Substitutions in a minibinder against the McjB C-terminal domain-containing protein of Cyanophyceae

A phenylalanine on one strand of the target met three binder side chains in the starting model, making it a landmark of a largely hydrophobic site. The target was the microcin J25-processing protein McjB C-terminal domain-containing protein from Cyanophyceae, and the binder was a 72-residue minibinder. All structures and outcomes described here were computed rather than measured, and remain plausible but untested predictions.

Target sequence: MNVLKLGMQKFSSFWSLDGAVKSLLLQALFWLPVVTLSLKWWGFKSTQTRLFQFFPLTENVETGDNLVNRVIQVNQAVRLAAKYCQPWAKCLQQSLVLWSLLRHQGIESQLRIGVQQQQGEFAAHAWVEWQGWAINDTQDVRDRYGVMVLP

Starting binder sequence: MSEEEFQELAEGMTQWIMIFKEMGFSKKTIIFFFGQYHGITDEKLLEKLYKEGKKEYNRRNGLPPDYNDDDQ

Co-folded model of the target and the binder:
């Protein structure tokens, strides 16, 4: 299969997506590069502050299973968008966009930064939690990383 | 603390600078996280550790040992 056929298959899969996921995907495709550049030029604190102000927590009327489904949809869209933004759309950028889009949906979530020692090497990771659940990582993430208190 | 302990912590700080600086975190936040992780509250010691770790970071990136890009 050549690159054109592979590109056409990905384009066809896009149009088969649920309309809400399509909209979220397009938003994530815009915000991932924007957040990445903002982190590079202005650093984390300024970026998070600007995202907090630009994405105020809106009113959310969804409850129960519909709310859970919305969280899943936003994460699905960000994960899919991130595939097109490799290798530069790393865990922090993805988590900031996920956190921002959830706020736009009226869903309050928590950005986490963690550090671990792995085979004598230090690693850092970022993820998002909602009601105590990791959205974009496995539920054992807090066992793998020591969570930092943000200043 | 012993010189060996200081140099071990400074080597750790170099790795923290490499990781968190790439992620977009400031010197102030890197020092805060490092102190939190190691249980170090002595601000003068943390500044010394950062300074020493930053020298090695600069060396690995082909920069002068006192190169200052911490205000970005």

On the binder's first helix, Q15, W16 and I19 surrounded that phenylalanine, target F122, while F20 and M23 extended the interface over target V115, A124 and L92. In the following loop, G24 formed a backbone hydrogen bond with target F44, and F25 lay against target F44, L92 and I113. The second helix covered target M148 to P151 with T29, F32, F33 and Q36. Each round made one substitution in the baseline, meaning the best design up to that point.

In round 1, Q36→K greatly weakened the predicted association relative to the baseline. The glutamine had rested on target M148 and V149 and hydrogen-bonded to the V149 backbone. With lysine, the binder could not be placed reliably. A flexible, charged amine was probably a poor replacement for the neutral amide.

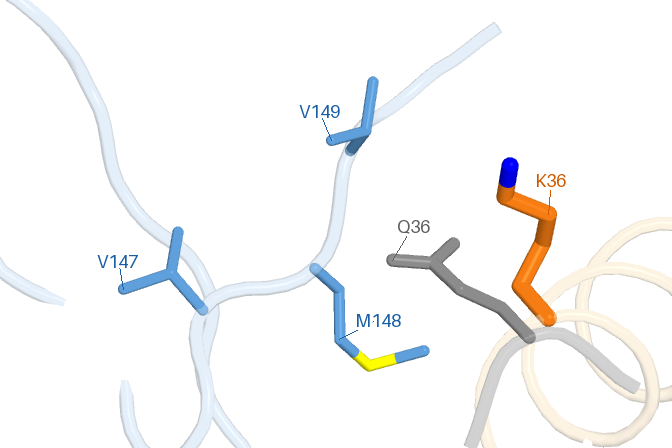
Q36→K beside target V147, M148 and V149, with the old side chain in gray, the new one in orange and target residues in blue. Dashes in these pictures mark polar contacts in a single prediction; a bond that most other predictions lack is treated as absent in the text.

In round 2, the effect of F25→N on modelled binding was strongly negative. The loop phenylalanine had bridged target F44, L92 and I113, and the variant had no dependable bound arrangement. Asparagine, being small and polar, presumably could not cover these three hydrophobic side chains.

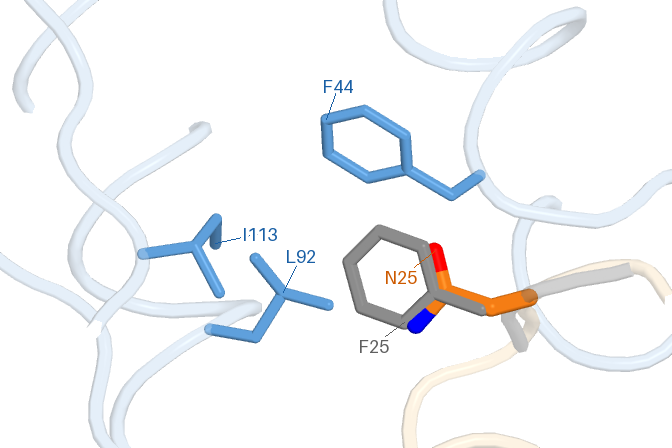
F25→N laid onto the earlier design's pose, with target F44, L92 and I113.

Round 3 tested F25→I: a far worse binder by prediction. No clear binding mode emerged to replace the ring's contacts with target F44, L92 and I113. Isoleucine is nonpolar but shorter and branched near the backbone, which suggested that hydrophobicity alone was insufficient here.

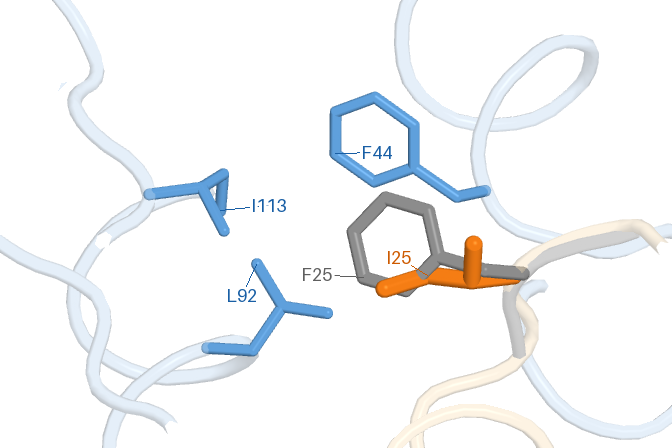
F25→I superposed on the earlier design's pose, near target F44, L92 and I113.

In round 4, Q36→Y was predicted to yield a much looser binder. The complex became too uncertain to assign contacts. The rigid phenol ring may have been unable to reproduce glutamine's fit on target M148 and its hydrogen bond to the target V149 backbone.

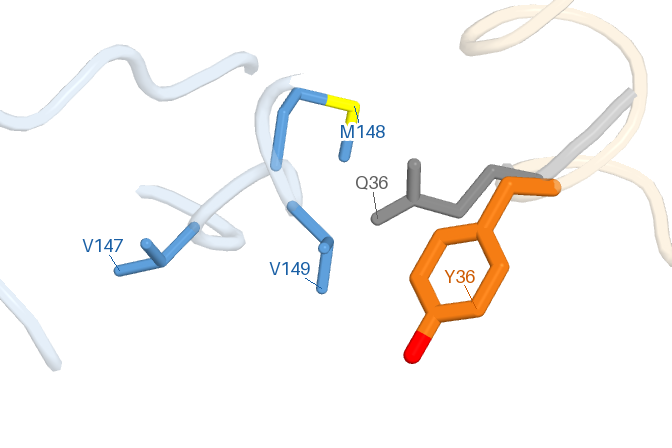
Q36→Y laid onto the earlier design's pose, with target V147, M148 and V149.

In round 5, the outcome of I19→Y was a loss of computed binding. Like isoleucine, tyrosine at this first-helix position touched target F122 and A124, and it added a hydrogen bond to the A124 backbone. Binder Q15 and W16 also gained hydrogen bonds to target Q117, and W16 reached target M148. These added contacts did not explain the loss.

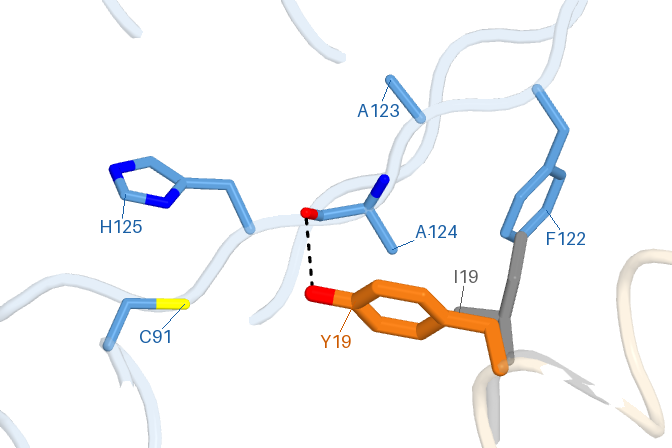
I19→Y with target C91, F122, A123, A124 and H125.

In round 6, Y37→W was beneficial for predicted binding, and the variant became the baseline. Tyrosine, on the second helix, had only grazed target Q117 and M148. Tryptophan settled against both, reached target V115 and hydrogen-bonded to Q117. The larger indole appeared to span a gap that tyrosine had left open.

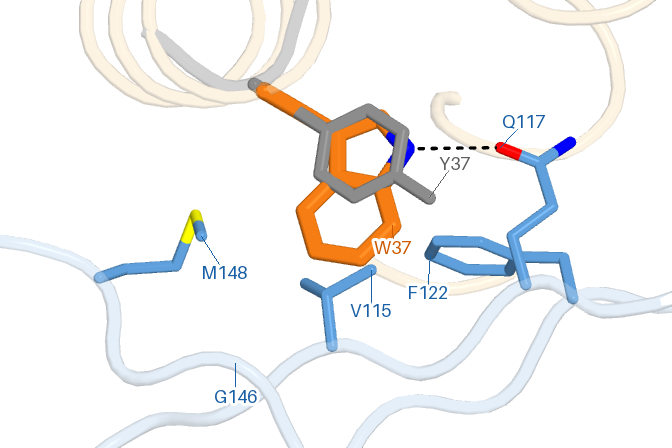
Y37→W with target V115, Q117, F122, G146 and M148.

In round 7, F25→H sharply weakened the modelled association relative to the new baseline. The binder's position on the target was no longer well defined. Histidine retains a flat ring, but a smaller and more polar one, probably ill suited to the patch formed by target F44, L92 and I113.

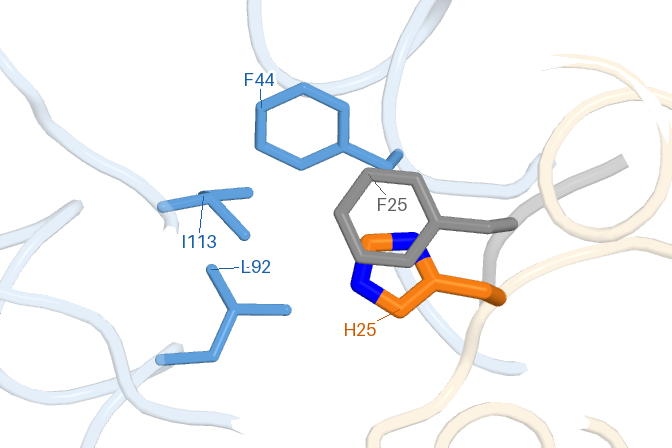
F25→H beside target F44, L92 and I113.

In round 8, the predicted effect of F25→L on binding was strongly negative. Leucine kept the contact with target F44 but lost L92 and I113. New contacts from binder I19, F33 and W37 to target A123, P151 and F122, respectively, did not compensate. Together with the earlier replacements, this implied that a large, nonpolar ring was needed to span the patch.

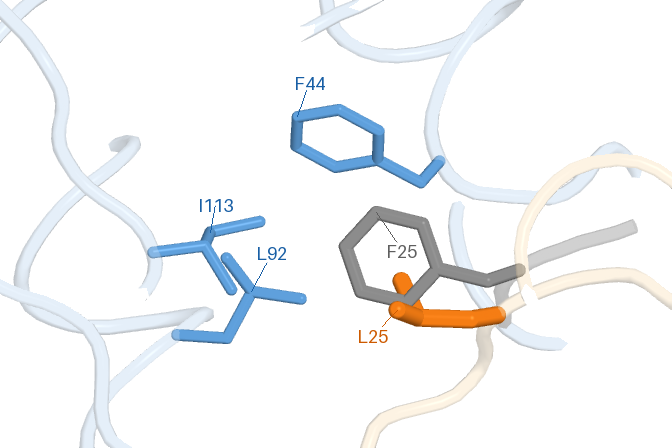
F25→L beside target F44, L92 and I113.

In round 9, the outcome of W37→T was a large loss of expected binding. The indole had engaged target V115, Q117 and M148, whereas the threonine variant gave no trustworthy complex. Threonine was likely too short for a surface that even tyrosine had scarcely reached.

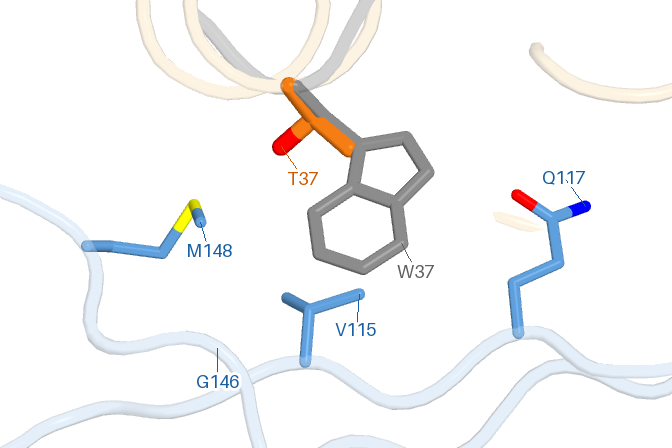
W37→T laid onto the earlier design's pose, with target V115, Q117, G146 and M148.

In round 10, Q36→W was very harmful to predicted binding. Glutamine's packing on target M148 and V149 and its backbone hydrogen bond gave way to an unresolved binding mode. The bulk that helped at neighbouring binder position 37 seemed unsuitable where a slender amide had met the target backbone.

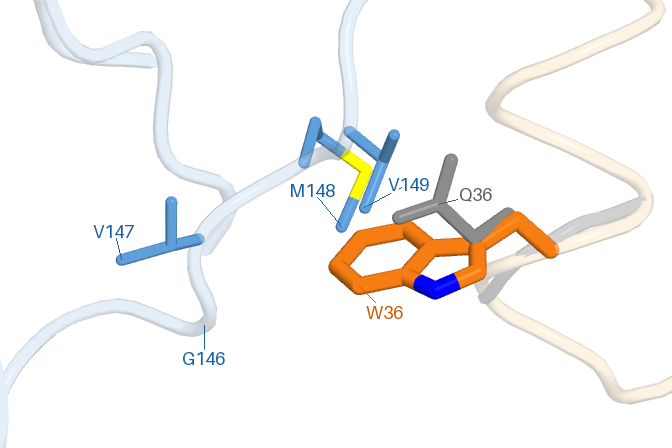
Q36→W superposed on the earlier design's pose, with target G146, V147, M148 and V149.

In round 11, F20→I greatly weakened the computed association relative to the baseline. This first-helix phenylalanine had contacted target V115, F122 and A124, of which isoleucine retained only F122. Binder W37 also lost target M148. The shorter side chain probably left the centre of the interface underfilled.

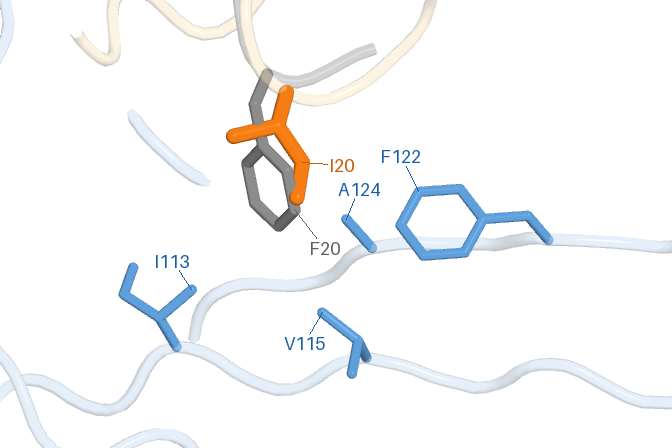
F20→I with target I113, V115, F122 and A124.

In round 12, the effect of F33→M on modelled binding was roughly neutral, and the baseline kept F33. Methionine preserved this second-helix position's contacts with target M148 and L150 but gave up I113. A long, flexible hydrophobic chain apparently did most of the ring's work.

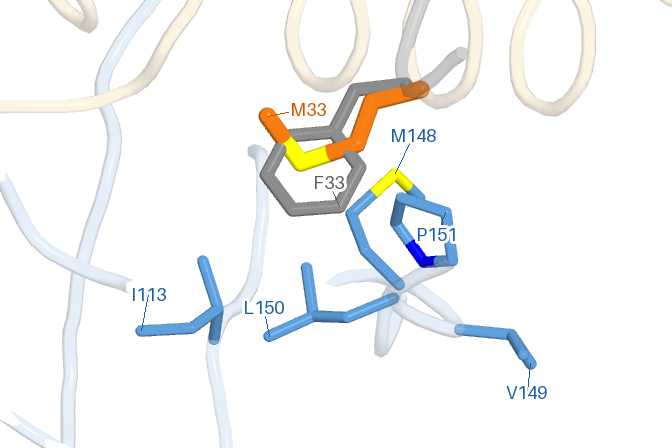
F33→M with target I113, M148, V149, L150 and P151.

Round 13 tested G35→A: a better binder by prediction, and one that was carried forward. Neither residue made a persistent contact with the target. Elsewhere, binder Q15 gained a hydrogen bond to the target F122 backbone, and binder W16 met target M148. Binder W37 picked up target Q116 while losing M148 and Q117, including its hydrogen bond. Alanine favors helices more than glycine does, so the gain may have come indirectly from a steadier second helix.

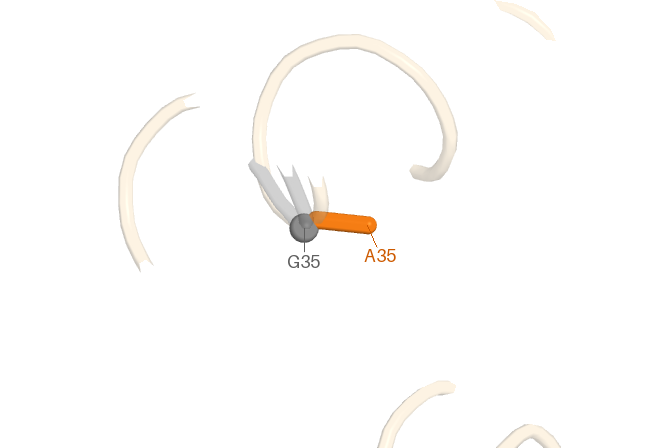
G35→A, with no target residue close enough to be drawn.

In round 14, M23→Y yielded a much looser binder in the model. Methionine, at the end of the first helix, had touched target L92 and A124, but tyrosine touched only L92. Binder W16 lost target M148, and binder W37 lost target F122. The broad, rigid ring may have displaced the helices where a pliable chain had fitted.

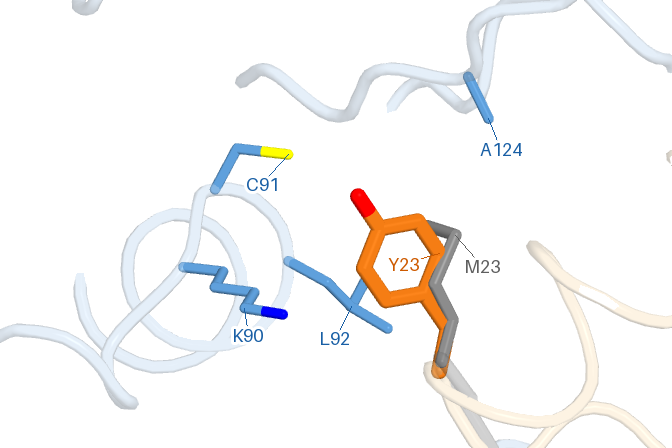
M23→Y with target K90, C91, L92 and A124.

In round 15, the outcome of F33→A was a large loss of predicted binding. Alanine lost target I113 and only brushed M148 and L150. Binder T29 parted from target P151, and binder Q36 lost both its packing and its hydrogen bond to target V149, although binder I19 and F25 gained target A123 and L150, respectively. Since methionine had been tolerated, position 33 seemed to need hydrophobic bulk to seat the second helix.

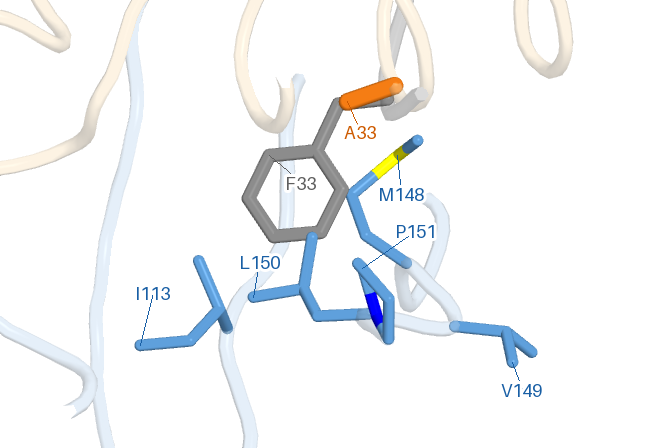
F33→A with target I113, M148, V149, L150 and P151.

In round 16, Q36→E was very harmful to computed binding. Glutamate still lay against target V149 but lost the backbone hydrogen bond and the M148 contact. Binder F33 lost target I113, binder W37 exchanged target Q116 for M148, and binder I19 gained target A123. Glutamate has nearly the shape of glutamine but is charged and lacks its hydrogen-bond donor. The neutral amide was therefore the likely requirement, consistent with the lysine, tyrosine and tryptophan variants.

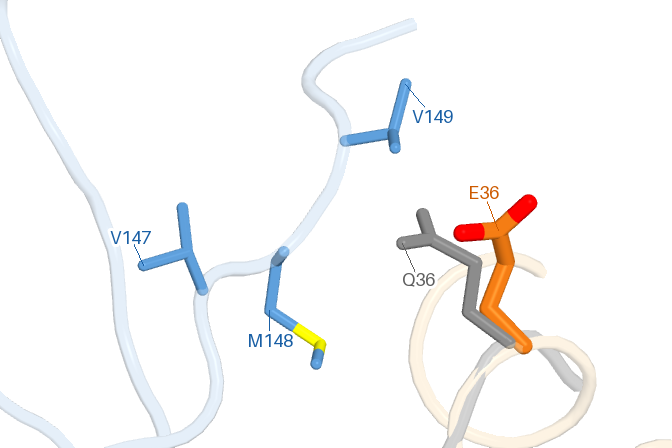
Q36→E beside target V147, M148 and V149.

In round 17, W37→Y weakened the predicted association relative to the baseline. Tryptophan had contacted target V115, Q116 and F122, whereas the restored tyrosine contacted V115 and M148. Binder F20 gained target I113 and F122, but binder Q15 lost its hydrogen bond to the F122 backbone, and binder W16 and I19 lost target M148 and A124, respectively. The order of tryptophan, then tyrosine, then threonine suggested that position 37 benefited from a large aromatic surface.

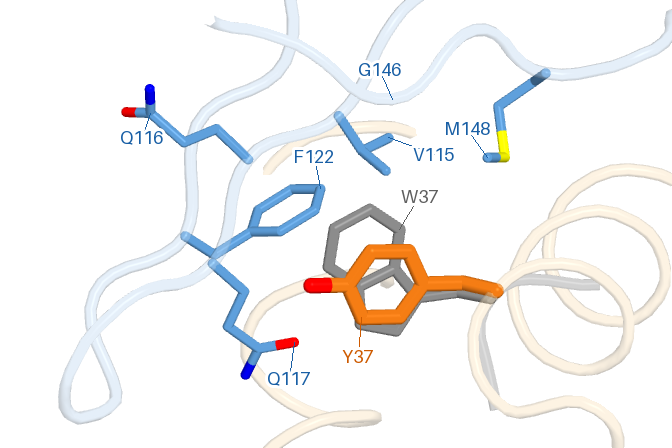
W37→Y with target V115, Q116, Q117, F122, G146 and M148.

In round 18, the effect of W16→F on modelled binding was positive, and the substitution was kept. Phenylalanine maintained the first helix's contacts with target V115 and F122 and released M148, while binder I19 gained target A123. The smaller ring may have let the helix sit more comfortably along the target strand, although the contacts alone did not establish the cause.

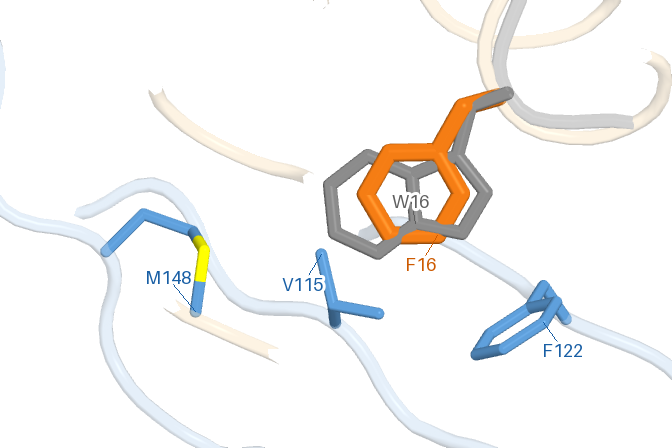
W16→F with target V115, F122 and M148.

The best design overall carried W16→F + G35→A + Y37→W. It was predicted to bind far better than the starting design, and its interface was modelled with confidence.

Final binder sequence: MSEEEFQELAEGMTQFIMIFKEMGFSKKTIIFFFAQWHGITDEKLLEKLYKEGKKEYNRRNGLPPDYNDDDQ

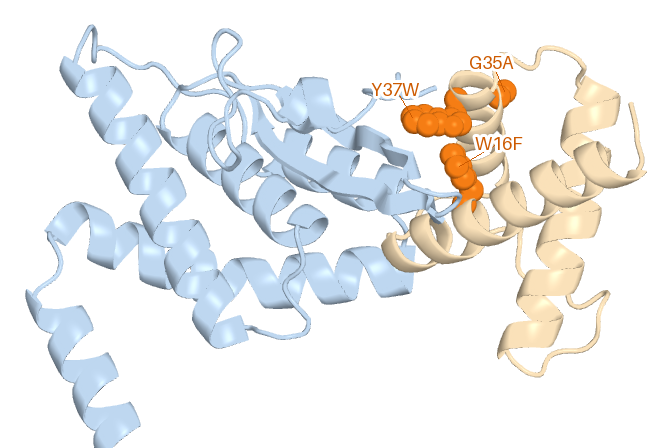
The whole final complex, with the target in pale blue, the binder in pale orange and the side chains of W16→F + G35→A + Y37→W as orange spheres.

Taken together, the predictions favored a closely fitted hydrophobic face supported by hydrogen bonds to the target backbone. On the binder's first helix, they favored phenylalanine at 16 and 20 and isoleucine at 19, over target V115 and F122 to A124, with a flexible methionine at 23 against target L92. In the loop, only phenylalanine at 25 was seen to span target F44, L92 and I113. On the second helix, they favored a large hydrophobic residue, phenylalanine or methionine, at 33 against target M148 and L150, helix-forming alanine at 35, glutamine at 36 for the target V149 backbone, and tryptophan at 37 against target V115, Q116 and F122. Binder Q15 bonded to the backbone of target G120 and F122, binder G24 bonded to that of target F44, and binder T29 and F32 covered target P151, but these positions were not varied. The predictions disfavored smaller or more polar residues at binder position 25, short side chains at 20, 33 and 37, tyrosine at 19 or 23, and charged or aromatic replacements for the amide at 36.